Reading substitutions in a minibinder against a DUF2255 protein

The target is a DUF2255 family protein from Microbacteriaceae, possibly a single domain of it.

Target sequence: MTEWTTSELDRIGGAEELHIASRREDGTLRPSVTIWAVRLGDGVFVRSAYGPENPWFVRAQRAGTGRIQAGGVERDVVFAAADPSEQEAIDAAYHEKYDSHGQDIVGTVVGEKVHALTLRLTPADSSEGES

Starting binder, 89 residues: QTLKELFNNPRELRYFAESLFREARESLADKKVSKEDLEELEKMYDLIVKKQELAEEDDDFDGYFSHTEMADMFKIYKKIVKILKKLEQ

Computed backbone of the complex, before any changes:
Amino acid sequence: MTEWTTSELDRIGGAEELHIASRREDGTLRPSVTIWAVRLGDGVFVRSAYGPENPWFVRAQRAGTGRIQAGGVERDVVFAAADPSEQEAIDAAYHEKYDSHGQDIVGTVVGEKVHALTLRLTPADSSEGES
Amino acid sequence: QTLKELFNNPRELRYFAESLFREARESLADKKVSKEDLEELEKMYDLIVKKQELAEEDDDFDGYFSHTEMADMFKIYKKIVKILKKLEQ
Repeated sequence: MTEWTTSELDRIGGAEELHIASRREDGTLRPSVTIWAVRLGDGVFVRSAYGPENPWFVRAQRAGTGRIQAGGVERDVVFAAADPSEQEAIDAAYHEKYDSHGQDIVGTVVGEKVHALTLRLTPADSSEGES
Repeated sequence: QTLKELFNNPRELRYFAESLFREARESLADKKVSKEDLEELEKMYDLIVKKQELAEEDDDFDGYFSHTEMADMFKIYKKIVKILKKLEQ
């Protein structure tokens, strides 16, 4: 199944940070970077606060696949552009989760300029259930 | 905005943090500022230096701060500014 479980959504949504790594063509992972992430409904979203040229973002878009770790959840993922219709709700999710850090820094991950820099993470069809 | 420019340049961010830490320590040397607050600033400075060194040595390391690291840096900065303003009264 390529959907997040409720437990995974709760853990990712509750985690302060998410570690994200894009996959190379030879199947190995690049070094991970640490970013913010939000849950919206059954979806998990990340944004590039550092703009469209940020290396992790460019590499994630080109690779299309990678791996994340957040809140004790570690899973292979597919990266896709988030639907434009979801962007206002995603903004609200960032505000709800991170406003306690201050509006200046949250301002880097909300608003029109980051709507095109938003990826939806979906589980890759993998052996996530193995121990 | 200066903050946005710093996000894109880890070396400039390191120099900004060095200046901020040095000025904060000098301005607060004789003030009622907790040892814990100064240690938090020093910890953030050390993090910045470490990231700059890695960015210079490892092509795959992007040298950028996580959002939480940046938020922590701003929280510490705001705390120091608030203390300085109170002392001016």

The target site combines helices (including Arg59, Asp104 and Ile105), strand residues Val33 to Ile35, and loops (including Glu16, Arg24, Pro31, Trp36 and Tyr50). All complexes here are models, and all binding outcomes are predictions rather than measurements.

Each design makes substitutions together in the parent, the best binder so far. The starting binder cannot be reliably placed on the target.

Problem: How do Phe7Tyr in helix 1 and Glu69Val and Met70His in helix 4 affect the starting binder?

Solution: Predicted binding is weaker. Neither version docks convincingly, so contacts cannot explain why. The parent stays.

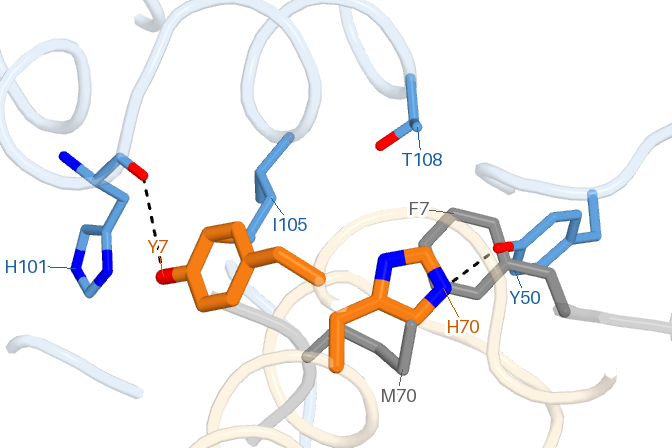
Met70His and Phe7Tyr near target Tyr50 and Ile105, with old side chains gray, new ones orange and target residues blue. Throughout, dashed lines are the polar contacts of just the one model drawn; some don't hold up in repeat predictions, and the text doesn't count them.

Problem: What follows from Asp60Met, in the loop before helix 4, with His67Trp and Thr68Asn in that helix?

Solution: The design underperforms in silico and is dropped. Its placement remains too uncertain to interpret.

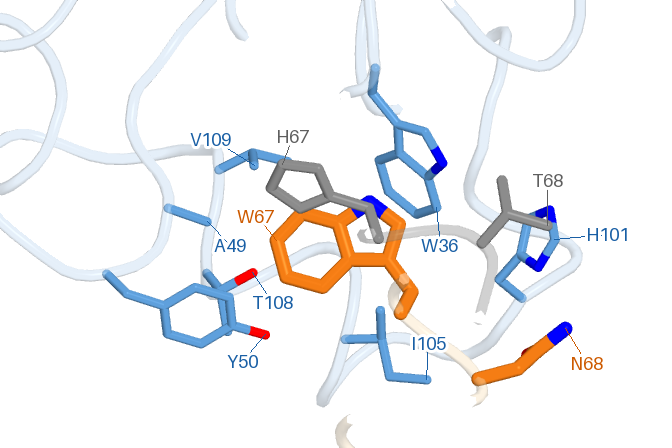
His67Trp and Thr68Asn near target Trp36, Tyr50 and Ile105.

Problem: How does Phe7Val fare with Glu69Asn and the loop substitution Phe65Met?

Solution: Predicted binding is weaker, again with no dependable interface to examine. The starting binder remains the parent.

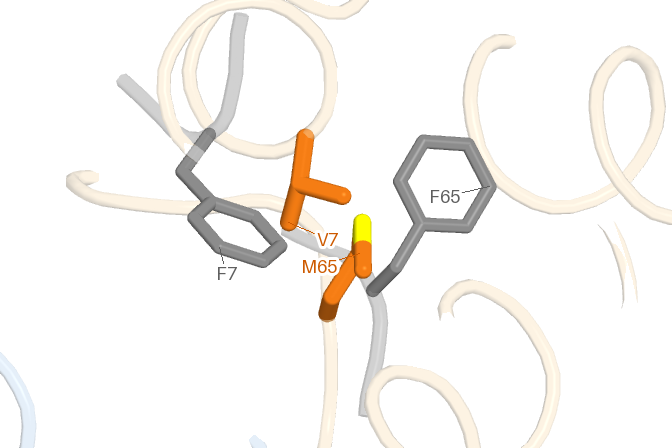
Phe7Val and Phe65Met, with the old binder overlaid on the new pose and no target residue close enough to draw.

Problem: What do Asp59Pro and Asp60Glu in the loop do alongside His67Pro?

Solution: Predicted binding is far stronger, and this becomes the parent. A defined interface appears. Binder Glu60 forms salt bridges with target Arg24 and Arg30, rests against Pro31 and makes a backbone hydrogen bond with Arg59. Binder Pro67 nestles against target Ile35, Trp36 and Ile105, while binder Pro59 makes no lasting contact. Proline restricts the backbone and may help shape this region, but no substitution can take sole credit.

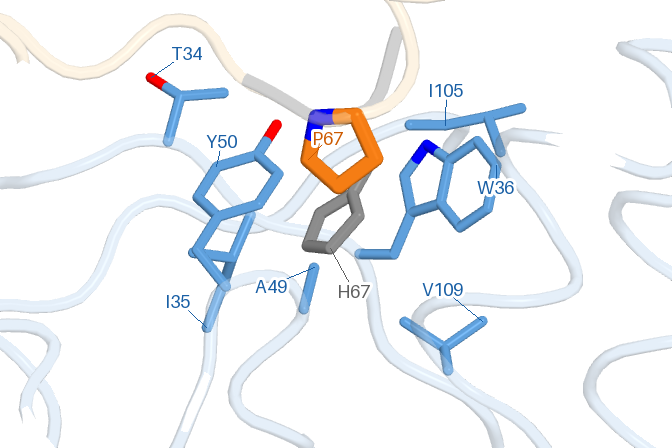
His67Pro near target Ile35, Trp36 and Ile105.

Problem: What happens with Phe7Met, Pro67Val and the loop substitution Asp62Pro?

Solution: The design underperforms badly in silico and is discarded. No reliable pose survives. In the parent, Phe7 lies against target Tyr50, Ile105 and Thr108, Asp62 pairs with target Arg59, and Pro67 meets the hydrophobic patch. Any of these changes could be responsible.

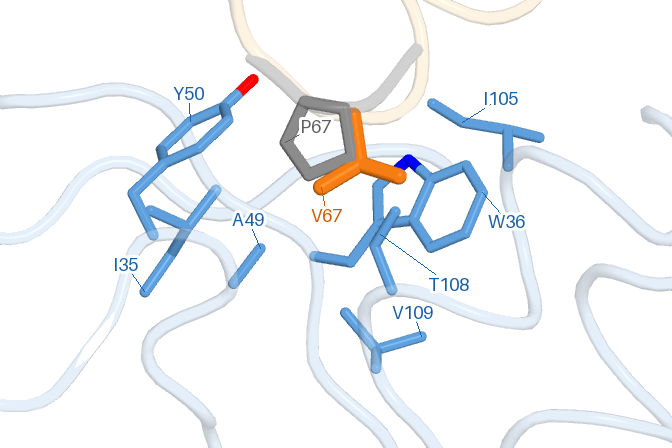
Pro67Val near target Ile35, Trp36 and Ile105.

Problem: How does Lys4Tyr in helix 1 combine with Asp62Trp and Pro67Met?

Solution: Predicted binding is much weaker, so the parent stays. Docking becomes uncertain. Lys4 only grazed target Asp104, so losing the Asp62 salt bridge or the Pro67 ring seems the likelier cause.

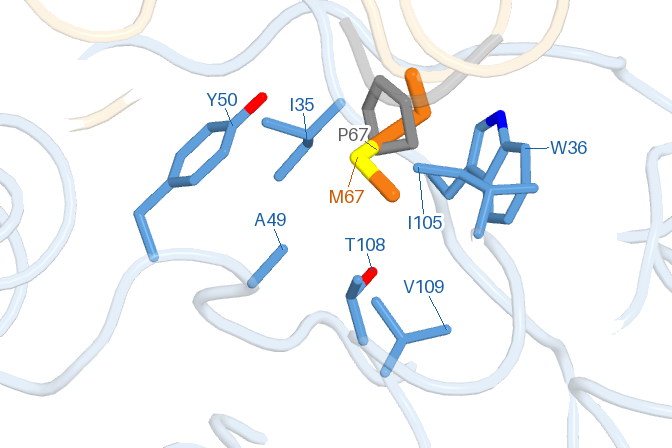
Pro67Met near target Ile35, Trp36 and Ile105.

Problem: What comes of Asp58Glu and Phe61Val in the loop, with Lys75Gln in helix 4?

Solution: The design underperforms in silico and is set aside. Both loop positions still skim target Pro31, position 61 leaves target Ser32, and Gln75 newly brushes target His101. Binder Lys78 even gains a salt bridge to target Asp104, so the contacts do not explain the decline.

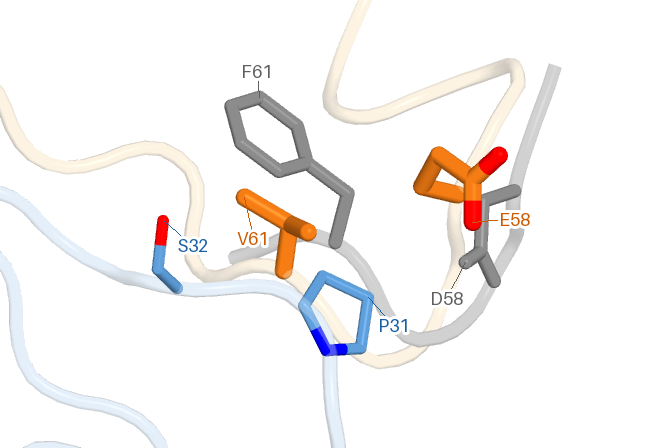
Phe61Val and Asp58Glu beside target Pro31 and Ser32.

Problem: What is the effect of Asn8Thr in helix 1 with Thr68Met and Glu69Asn?

Solution: Predicted binding is far weaker, and the design is dropped. The pose is no longer trustworthy. Parent Asn8 hydrogen-bonds to the backbone of target Tyr50, and Thr68 to target Glu16 and Trp36. Methionine lacks threonine's hydroxyl, which may outweigh removing Glu69's negative charge from beside target Glu17.

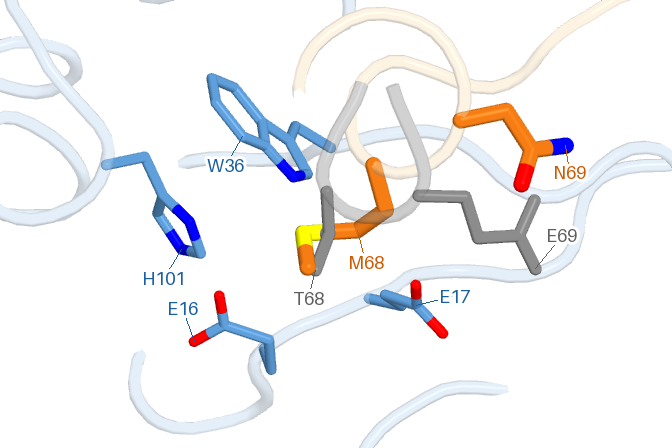
Thr68Met and Glu69Asn near target Glu16, Glu17 and Trp36.

Problem: How does the loop respond to Phe61Leu, Asp62Tyr and Tyr64Ile?

Solution: The design falls far below the parent in silico and is not kept. It has no dependable placement. Phe61 made only glancing contact, but Asp62 supplied a salt bridge and Tyr64 lay against target Tyr50, Asn54 and Pro55. Branched isoleucine may be a poor replacement for that flat ring.

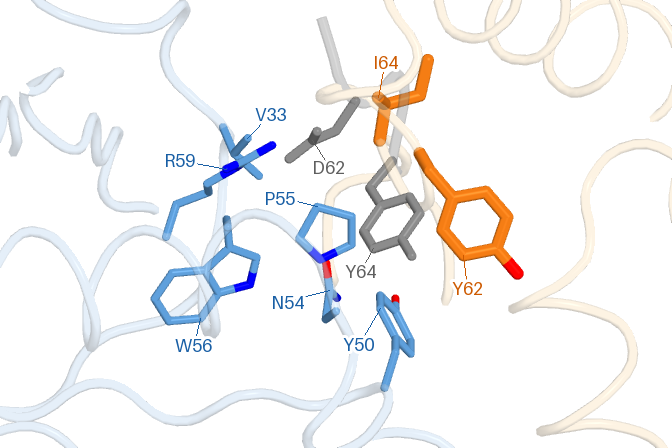
Asp62Tyr and Tyr64Ile near target Tyr50, Pro55 and Arg59.

Problem: Where do Asn8Gln, Phe65Leu and Met70Gln lead?

Solution: Predicted binding is weaker, and the parent stays. Gln70 gains a hydrogen bond to target Tyr50, but positions 8 and 65 lose theirs to that residue, and binder Pro67 loses target Ile105. The new bond may not repay this rearrangement.

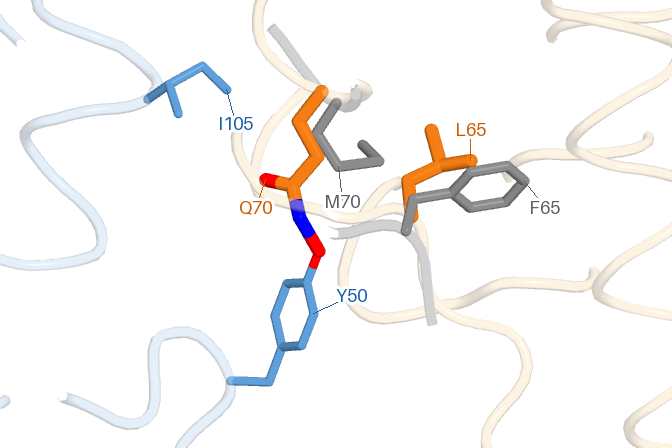
Met70Gln and Phe65Leu near target Tyr50 and Ile105.

Problem: What do Glu60Asp, Phe61Asn and Phe65His do to the loop?

Solution: The design underperforms in silico and is discarded. Asp60 keeps both salt bridges and adds another with target Arg59, while His65 retains the backbone bond to target Tyr50. Asn61 loses touch with target Pro31 and Ser32. Replacing two hydrophobic rings with polar groups may cost more than the added pairing returns.

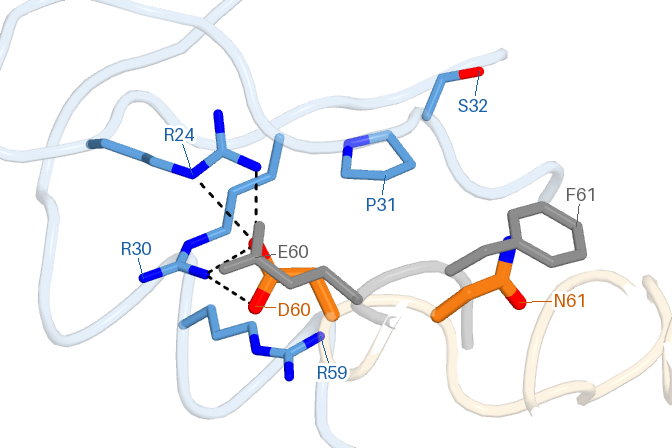
Glu60Asp and Phe61Asn near target Arg24, Arg30, Pro31 and Arg59.

Problem: How do Phe7Trp, Asp62Asn and Lys75Trp compare with the parent?

Solution: Predicted binding is weaker, so none is carried forward. Trp7 keeps target Ile105 and Thr108 but loses Tyr50, and neutral Asn62 gives up the salt bridge to target Arg59. Trp75 reaches target His101 and hydrogen-bonds to its backbone, apparently without compensating.

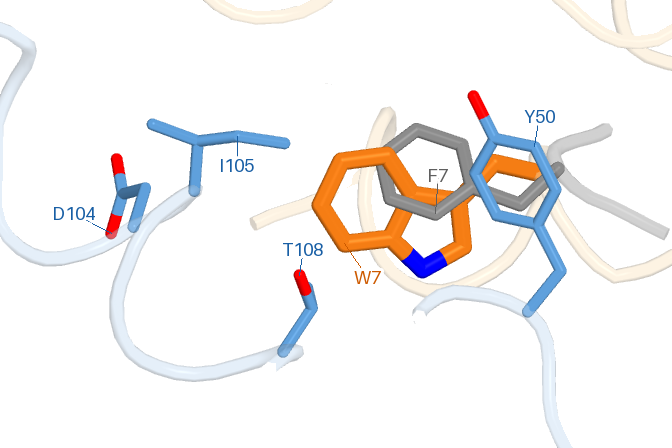
Phe7Trp near target Tyr50, Ile105 and Thr108.

Problem: What results from Phe7Leu and Asn8Gly with the loop substitution Ser66Thr?

Solution: Predicted binding is much weaker, and the parent stays. The binder no longer docks reliably. Parent Ser66 hydrogen-bonds to target Glu17, sits against Thr34 and bonds through the backbone to Tyr50. Threonine's extra methyl might crowd this spot, though glycine could also loosen helix 1.

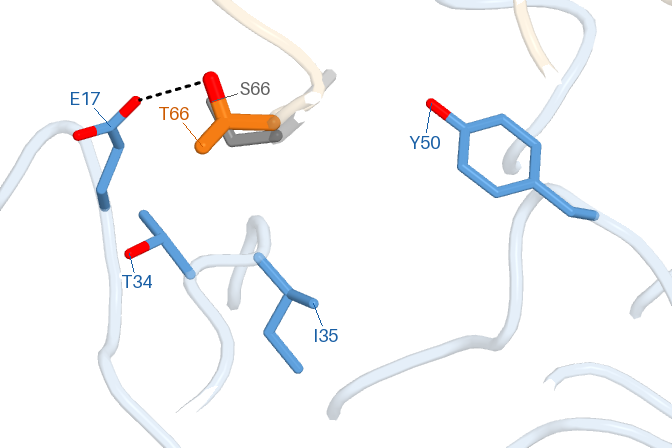
Ser66Thr near target Glu17, Thr34 and Tyr50.

Problem: What happens when the loop receives Asp58Asn, Phe61Ile and Phe65Leu?

Solution: The design outperforms the parent in silico and replaces it. Ile61 settles against target Pro31, which phenylalanine only skimmed, plausibly a better nonpolar fit. Asn58 still brushes that proline, and Leu65 keeps the backbone bond to target Tyr50. Binder Lys78 pairs with target Asp104, but it also did so in unsuccessful designs.

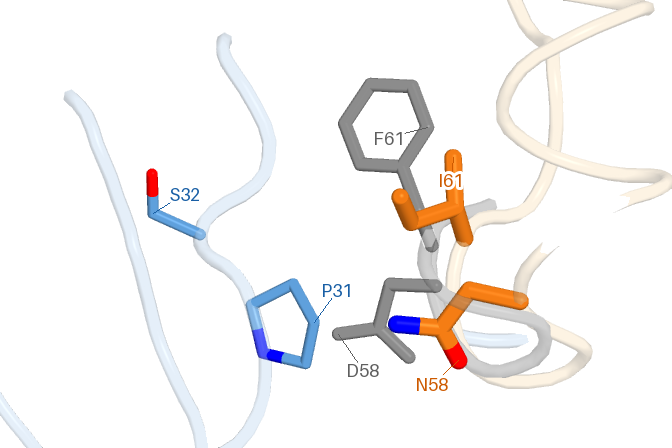
Phe61Ile and Asp58Asn beside target Pro31 and Ser32.

Problem: How do Phe7Thr, Tyr64Pro and Pro67Leu fare together?

Solution: Predicted binding is far weaker, and the design is dropped. Thr7 grazes target Tyr50 where Phe7 leaned on target Thr108. Pro64 abandons target Tyr50 and Pro55, and Leu67 trades target Ile35 for Ala49. Binder Asn8 also leaves target Tyr50, so thinner coverage of that ring probably contributes.

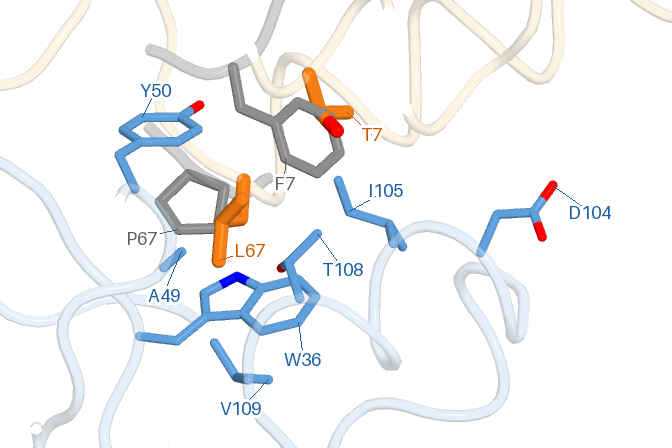
Pro67Leu and Phe7Thr near target Trp36, Ala49, Tyr50 and Thr108.

Problem: What is the effect of Lys4Ile, with Phe21Leu in helix 2 and Phe74Met in helix 4?

Solution: Predicted binding is stronger, making this the parent. Lys4 had no persistent contact, whereas Ile4 fits against target Tyr50, Asp104, Ile105 and Thr108. Position 21 stays off the interface, and Met74 keeps target Asp104 but loses Ile105. Isoleucine covering a partly hydrophobic surface is the likeliest explanation, though it is not tested alone.

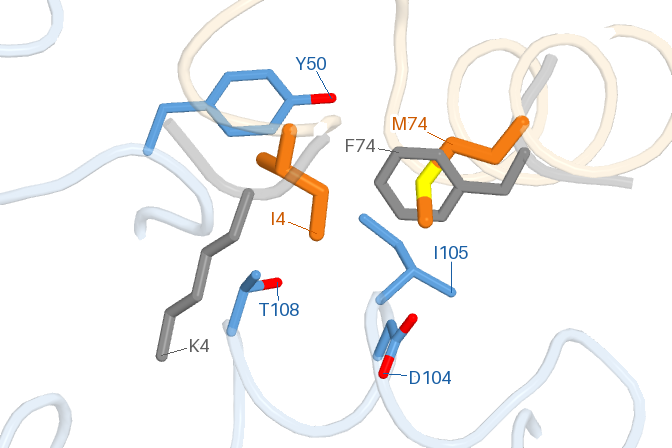
Lys4Ile and Phe74Met near target Tyr50, Asp104, Ile105 and Thr108.

Problem: What do Asn8Ala, Ser27Ala in helix 2 and Glu53Lys in helix 3 change?

Solution: Predicted binding is about the same, and the parent stays. Ala8 touches target Tyr50 as Asn8 did, while positions 27 and 53 remain off the interface.

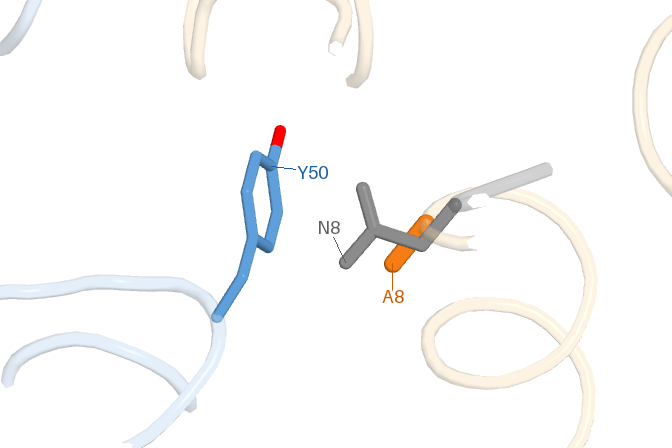
Asn8Ala beside target Tyr50.

The best design carries Lys4Ile, Phe21Leu, Asp58Asn, Asp59Pro, Asp60Glu, Phe61Ile, Phe65Leu, His67Pro and Phe74Met. It far outperforms the start in silico, with a confidently modeled interface.

Final sequence: QTLIELFNNPRELRYFAESLLREARESLADKKVSKEDLEELEKMYDLIVKKQELAEENPEIDGYLSPTEMADMMKIYKKIVKILKKLEQ

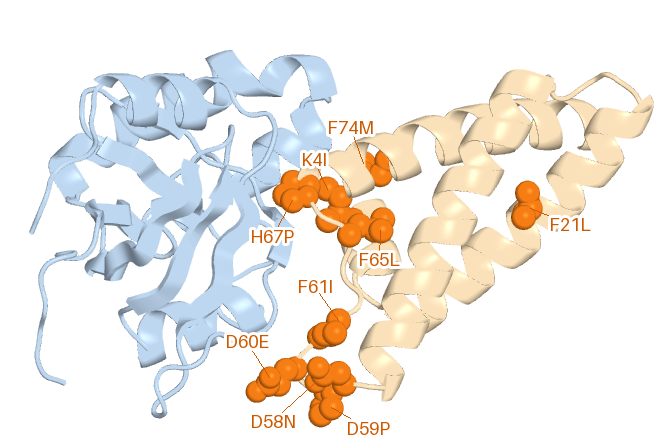
The final complex, with target pale blue, binder pale orange and side chains that differ from the start as orange spheres.

The predictions favor a binder that grips through its loop and helix 4, supported by helix 1. They favor nonpolar side chains over the target's hydrophobic surface: Pro67 against Ile35, Trp36 and Ile105; Ile4 and Met70 against Tyr50 and Ile105; and Ile61 and Tyr64 against target Pro31 and Pro55, respectively. Binder Ala71 and Met74 extend the contact along the target helix bearing Ile105.

Around this core, the models favor acidic Glu60 facing target Arg24 and Arg30, and basic Lys78 facing target Asp104. Small hydroxyl side chains suit positions 66 and 68, with serine bonding to target Glu17 and threonine to target Glu16 and Trp36. Positions 65 and 66 also make backbone bonds with target Tyr50.

The predictions discourage replacing binder Pro67, Tyr64, Asp62 or Phe7, enlarging Ser66 or Thr68, and exchanging nonpolar loop residues for polar ones. Because substitutions always come in groups, these cautions remain inferences.